Designing a nanobody against a bdelloid glutaredoxin domain-containing protein

Target, a glutaredoxin domain-containing protein from Bdelloidea: MSSSGSGDKASGNSIKDEINQLIKDHKVMVFSKTSLIFFLLYKGPYCTKAKKILGKYKIKDYKVIELDKMKNGDDYQDELGRITDADTVPRVFIDGECIGGGDDTERLEKQGELEKKLKKVNALEE

Starting nanobody, numbered sequentially along the chain: QVQLVESGGGSVQAGGSLRLSCAASGVTSLIYAMGWFRQAPGKQREFVAAISWSSGSTYYADSVKGRFTITRDNAKNTMYLQMDSLKPEDTAVYYCNAVLVYPNGDWKDYWGQGTQVTVSS

The two are predicted to dock like this:
Amino acid sequence: MSSSGSGDKASGNSIKDEINQLIKDHKVMVFSKTSLIFFLLYKGPYCTKAKKILGKYKIKDYKVIELDKMKNGDDYQDELGRITDADTVPRVFIDGECIGGGDDTERLEKQGELEKKLKKVNALEE
Amino acid sequence: QVQLVESGGGSVQAGGSLRLSCAASGVTSLIYAMGWFRQAPGKQREFVAAISWSSGSTYYADSVKGRFTITRDNAKNTMYLQMDSLKPEDTAVYYCNAVLVYPNGDWKDYWGQGTQVTVSS
């Protein structure tokens, strides 16, 4: 009843603007999901290939958003599909650049390019 | 384009049975798991049952254990929910959910449109 008369911190921002700000604000930004039926069947969180690989590094300024835990997460996923040409999870961004999903992250890791990329943008702790 | 179509809903008296189906079409990737959720008017959507596509392992909400049975037919990309000993509190729209994994390791889940189940006393 009473929420319409007070200012909202996110009032006036589009989902596109919010996504772009998140990508800009974090050296490593991951948009992911947790599947409830997967969690219940396999008695544990679904950990995407990208999160496993990135988790090997001590990354400063690393943010993960689980879209299925958000009220408007489907809208975020749709917008990510428009920004990046894929509406699947995960979507991984390093210093504002989308590197893709799980296989893309793994490819960069196996080539030694993932660590180089993280170092180049000062994303690793010493 | 992936579509999930539920069927088999309807009206039944308490103590009766219904069998729901969910057929997945347009699938070009691997179905990893499927499950059933339900939503009664004015309530939050709640989990009912799930099945692993490869192993057939199942998980049930406590409120339906012993009364509901989830199965799948991998060849038809279809899962089923046999609902026995139905109660008025089982009245809800039942939704199919599927988790698909693509060759690059990325995934997306999909929802059906829902099928109404009504259990009268």

All structures and binding effects here are model predictions, so experiments might show something different.

1. Would S52N/P103G/G105S be a stronger or a weaker candidate than the starting binder? Result: stronger, the model predicts, so it becomes the template, the best design so far and the base for further changes. In CDR3, Gly105 only grazed the target, whereas Ser105 rests against target Lys49 and Gly102 and hydrogen-bonds to Asp103. Binder Gly103 remains peripheral, and CDR2's Asn52 gives up serine's hydrogen bond to target Tyr42. The new bonds may outweigh that loss, though no change is tested alone.

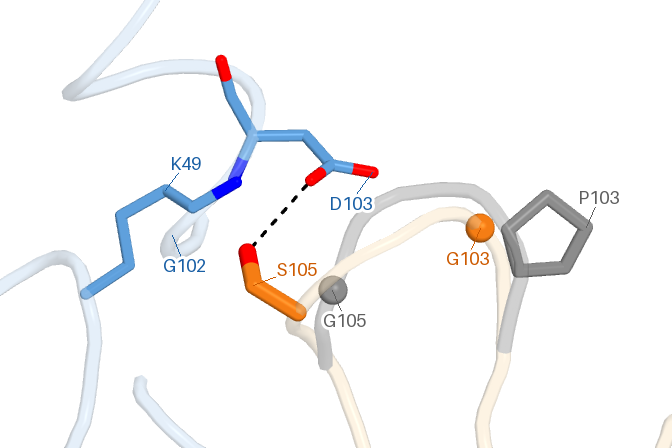
G105S and P103G near target Lys49, Gly102 and Asp103, with old side chains gray, new ones orange and target residues blue. Dashes in these pictures mark polar contacts in a single prediction; the text goes by what most predictions agree on, which may be fewer bonds.

2. Does Y102R/D106E make the binder stick better? Result: no, predicted binding worsens, and the template stays. CDR3's Tyr102 lay against target Thr88, which arginine hardly reaches. Binder Glu106 gains a salt bridge to target Arg91 and a hydrogen bond to Thr88, but loses aspartate's bond to the Gly102 backbone and approaches the like-charged Asp104. Either change could be responsible.

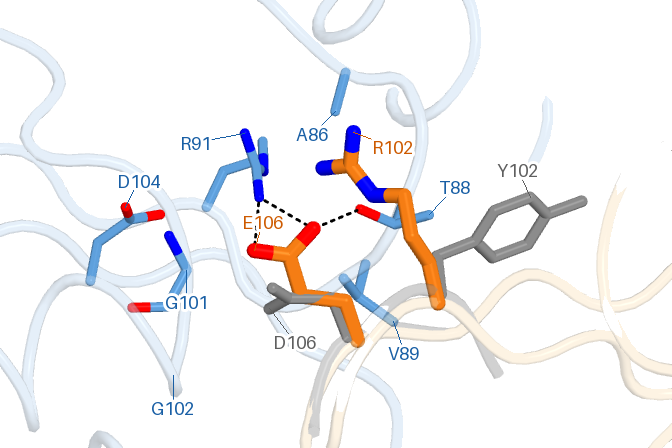
D106E and Y102R near target Thr88, Arg91, Gly102 and Asp104.

3. Could G35N/N97P/D106L cost the binder some grip? Result: yes, the predicted grip loosens greatly, and the changes are dropped. No reliable complex emerges, so only the old contacts offer clues. Binder Gly35 and Asn97 lay by target Ile37, where added bulk or a rigid proline may fit badly. Leucine at binder position 106 also lacks the side-chain oxygens to bond with the target's Gly102 backbone.

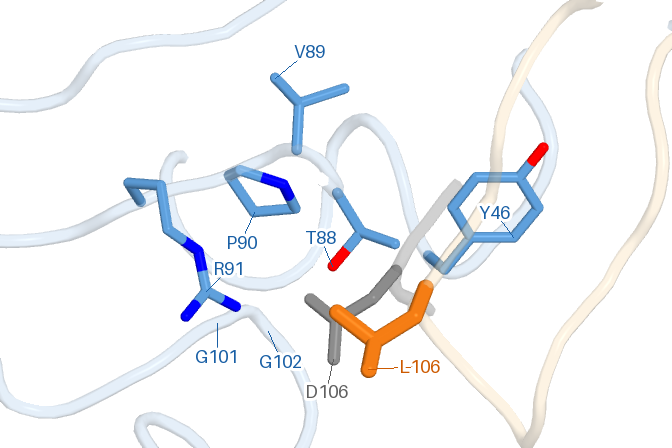
D106L near target Thr88, Arg91, Gly101 and Gly102.

4. Does Y59F/D109R represent an improvement? Result: no, a large predicted regression, with no dependable binding pose, and the template stands. CDR2's Tyr59 touched target Leu40, as phenylalanine plausibly could. CDR3's Asp109 formed a salt bridge with target Lys33, which arginine would be expected to repel. The charge reversal is the likelier culprit, although the two changes are not separated.

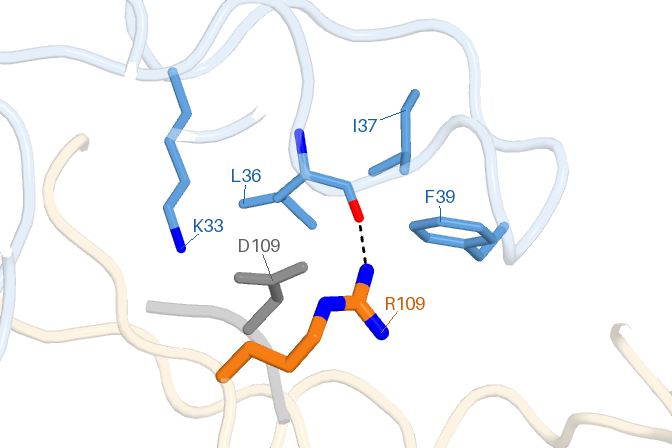
D109R near target Lys33, Leu36 and Ile37.

5. Should I prioritize N52D/W107I? Result: no, set it aside, as predicted binding falls. Binder Asp52 gains a salt bridge with target Lys43. In CDR3, Ile107 keeps tryptophan's backbone hydrogen bond to target Val89 but trades Lys33, Ser35 and Phe38 for Leu36 and Tyr46. The binder's Phe37, Phe47 and Tyr59 also lose contacts with target Leu36 or Leu40, suggesting a poorer hydrophobic fit.

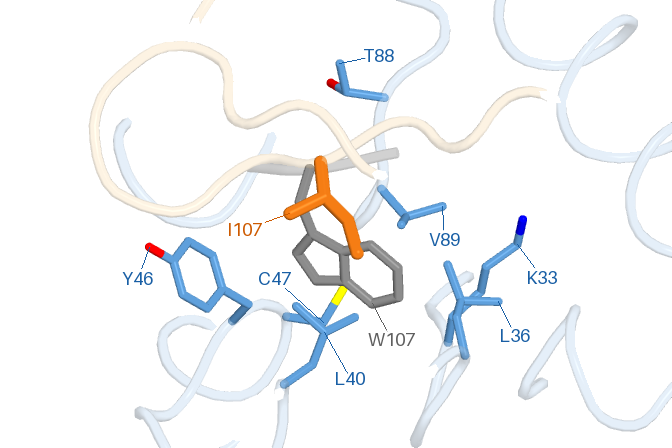
W107I near target Lys33, Leu36, Tyr46 and Val89.

6. Would Y59M be a stronger or a weaker candidate? Result: neither, as it is predicted to be about equivalent, so the template keeps tyrosine. Methionine covers target Leu40 just as tyrosine did, although binder Phe47 slips off target Leu36. This contact apparently does not require an aromatic ring.

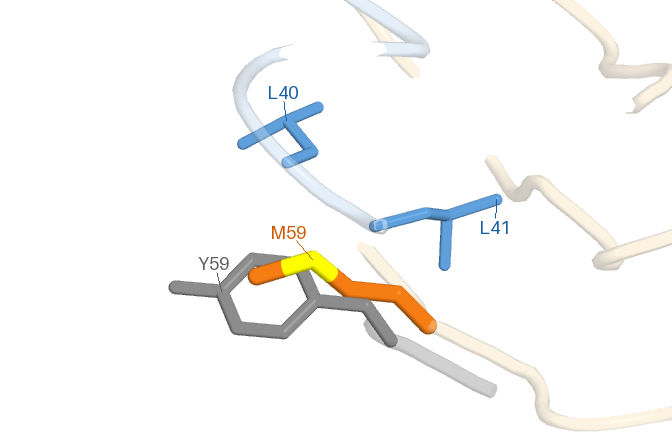
Y59M beside target Leu40 and Leu41.

7. Does Y32F/A50V help the binder stick? Result: yes, computed binding improves, and this becomes the template. CDR1's Phe32 keeps tyrosine's contacts with target Phe38 and Tyr42 and adds Leu41. CDR2's Val50 touches target Ile37, as alanine did, and also reaches Leu41. Shedding a hydroxyl and adding two methyl groups both plausibly suit this greasy helical surface, so the credit cannot be divided.

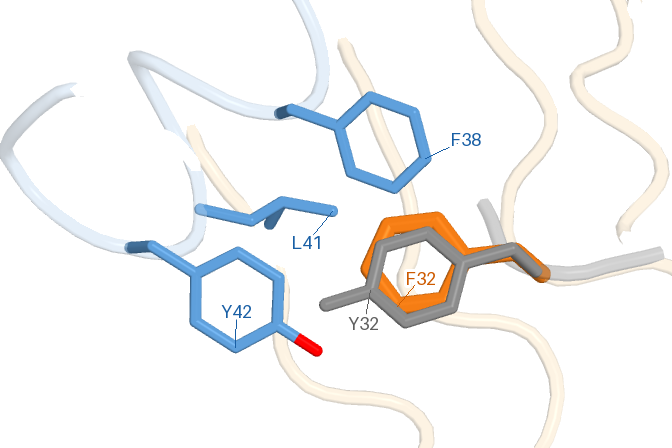
Y32F beside target Phe38, Leu41 and Tyr42.

8. Could V101M cost the binder some grip? Result: no, the modelled grip tightens, and the template takes the change. CDR3's Val101 had no lasting contact with the target, while the longer, flexible methionine reaches target Phe38. Covering more of that aromatic ring probably explains the gain. Nearby, binder Ser105 regains contact with target Gly102 but loses one hydrogen bond to Asp103.

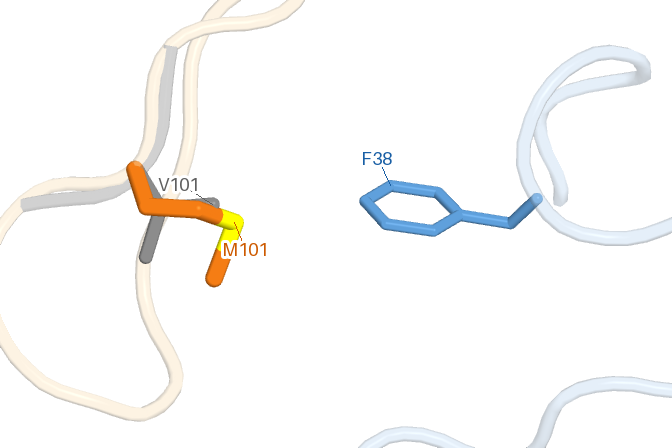
V101M beside target Phe38.

9. Is V50A/S105G an improvement? Result: no, a large computed regression, so both reversions are discarded. Binder Ala50 no longer reaches target Leu41, and the binder's Phe32 and Asn52 lose it too. Binder Gly105 keeps a backbone hydrogen bond to target Asp103 but loses serine's side-chain bond and its contact with Gly102. Two parts of the interface thin out together, and new contacts from binder Asp106 to target Thr88 and Val89 apparently cannot compensate.

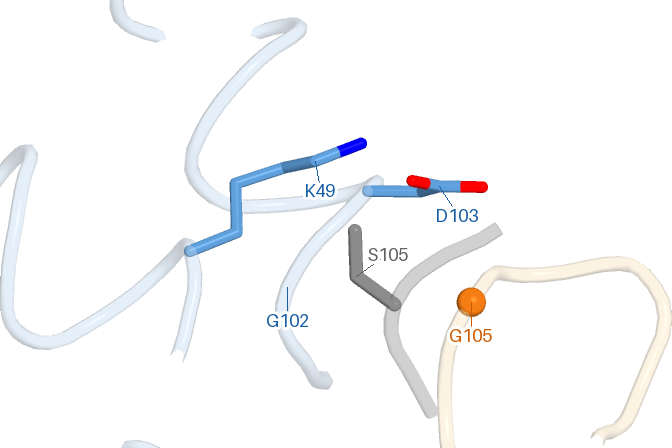
S105G near target Lys49, Gly102 and Asp103.

10. Should I prioritize Y59I? Result: there is no particular reason to, since predicted binding is about unchanged, and the template stays. Isoleucine keeps tyrosine's contact with target Leu40 and adds Leu41, to no evident benefit. Like methionine, it suggests that this CDR2 position tolerates different hydrophobic shapes.

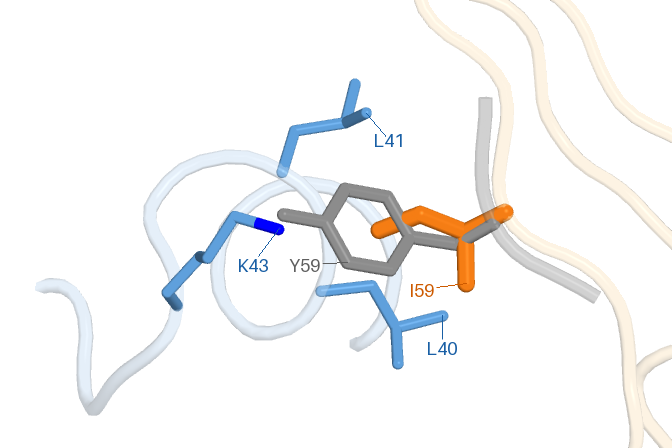
Y59I near target Leu40, Leu41 and Lys43.

11. Would W107Y be a stronger or a weaker candidate? Result: weaker, by prediction, so tryptophan stays. Tyrosine preserves the backbone hydrogen bond to target Val89 and the contacts with Ser35, Phe38 and Val89. At target Lys33, it replaces tryptophan's packing with a hydrogen bond to the backbone. The smaller ring probably fills this site less well.

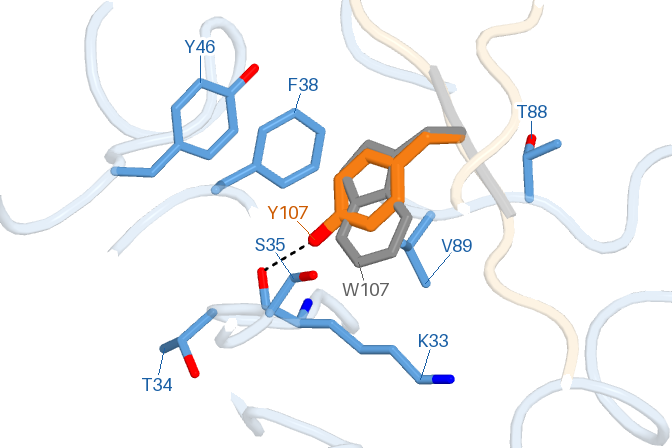
W107Y among target Lys33, Ser35, Phe38 and Val89.

12. Does F32V/S105G/D106Y make the binder stick better? Result: no, predicted binding is much worse, and the template is kept. The model finds no trustworthy pose. Binder Phe32 spanned target Phe38, Leu41 and Tyr42, probably too wide a reach for valine. The other changes remove the binder side chains that bonded to target Asp103 and Gly102, so several losses may combine.

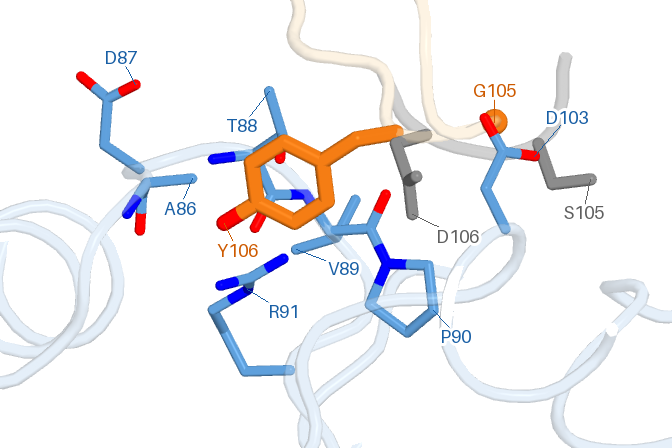
D106Y and S105G laid onto the template's pose, near target Thr88, Arg91 and Asp103.

13. Could Y59L/K108D cost the binder some grip? Result: yes, the predicted grip loosens, and neither change is kept. Binder Leu59 still touches target Leu40. CDR3's Lys108 lay against target Asp87 and Thr88, forming a salt bridge with Asp87, whereas aspartate turns to target Lys33 and Gln77. Given the tolerance seen at binder position 59, the lost Asp87 pairing is the likelier cause.

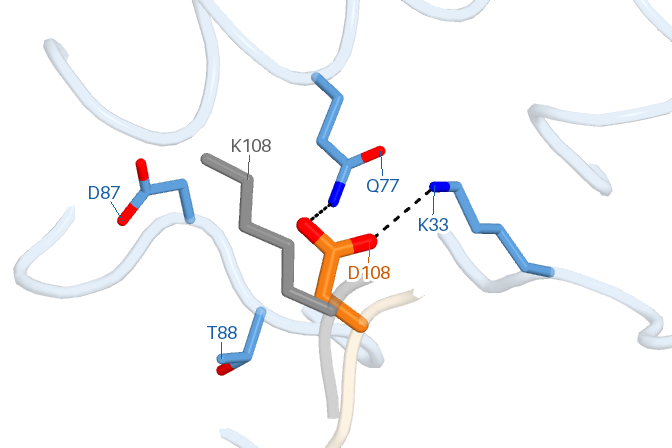
K108D near target Lys33, Gln77, Asp87 and Thr88.

14. Does W107I on its own represent an improvement? Result: no, a large predicted regression, and the template stands. Isoleucine retains target Phe38 and Val89, including the backbone hydrogen bond, but loses tryptophan's contacts with Lys33 and Ser35. Binder Phe32, Phe47 and Ser105 each lose a contact too. Together with the tyrosine result, this suggests that the broad indole ring helps seat the whole interface.

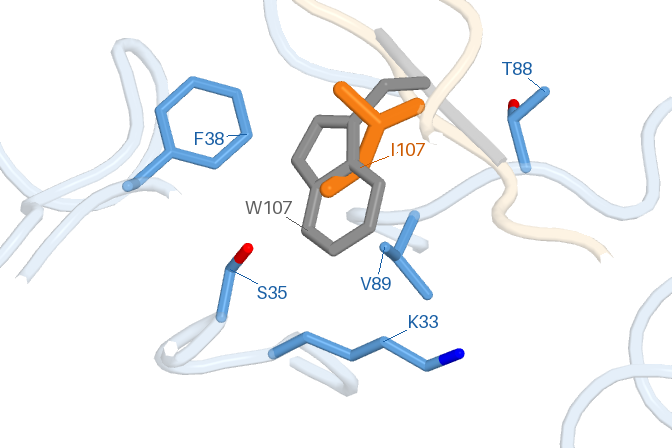
W107I among target Lys33, Ser35, Phe38 and Val89.

15. Should I prioritize V50D/Y102W/D109E? Result: no, predicted binding falls sharply, and the changes are not kept. No credible pose remains to inspect. Binder Val50 sat against target Ile37 and Leu41, where burying a charge should be costly. The larger Trp102 and Glu109 might also disturb the binder's contacts with target Thr88 and Lys33, respectively.

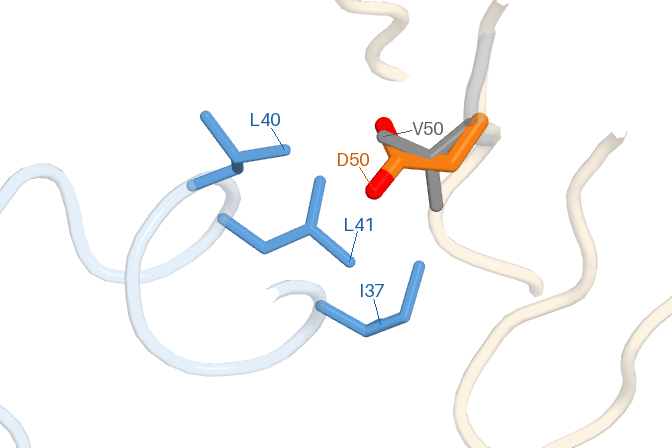
V50D laid onto the template's pose, near target Ile37, Leu40 and Leu41.

The best design overall is design 8, carrying Y32F/A50V/S52N/V101M/P103G/G105S. It is predicted to bind far better than the starting nanobody, with a confidently modelled interface.

Final sequence: QVQLVESGGGSVQAGGSLRLSCAASGVTSLIFAMGWFRQAPGKQREFVAVINWSSGSTYYADSVKGRFTITRDNAKNTMYLQMDSLKPEDTAVYYCNAVLMYGNSDWKDYWGQGTQVTVSS

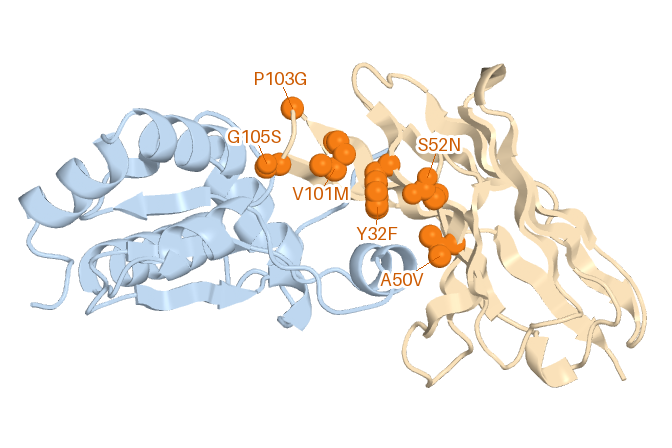
The final complex, with the target pale blue, the binder pale orange and side chains that differ from the start as orange spheres.

The predictions favor hydrophobic cover for the target's helical patch of Leu36, Ile37, Phe38, Leu40, Leu41 and Tyr42. The binder supplies it through Phe32, Val50, Val99 and Met101, along with framework Phe37 and Phe47. At binder position 59, tyrosine, methionine and isoleucine serve about equally. The clearest single-change evidence is for methionine at 101 and for tryptophan at 107, which spans target Lys33, Ser35, Phe38 and Val89.

Around that core, the predictions favor matched polar partners, though this evidence comes from combined changes. Binder Ser105 bonds to target Asp103, and binder Asp106 to the target's Gly102 backbone. Binder Lys108 pairs with target Asp87, and binder Asp109 with target Lys33. The models argue against shrinking binder Trp107 and, less directly, against trimming positions 32, 50 or 105, placing a charge at 50, or reversing the charges at 108 and 109.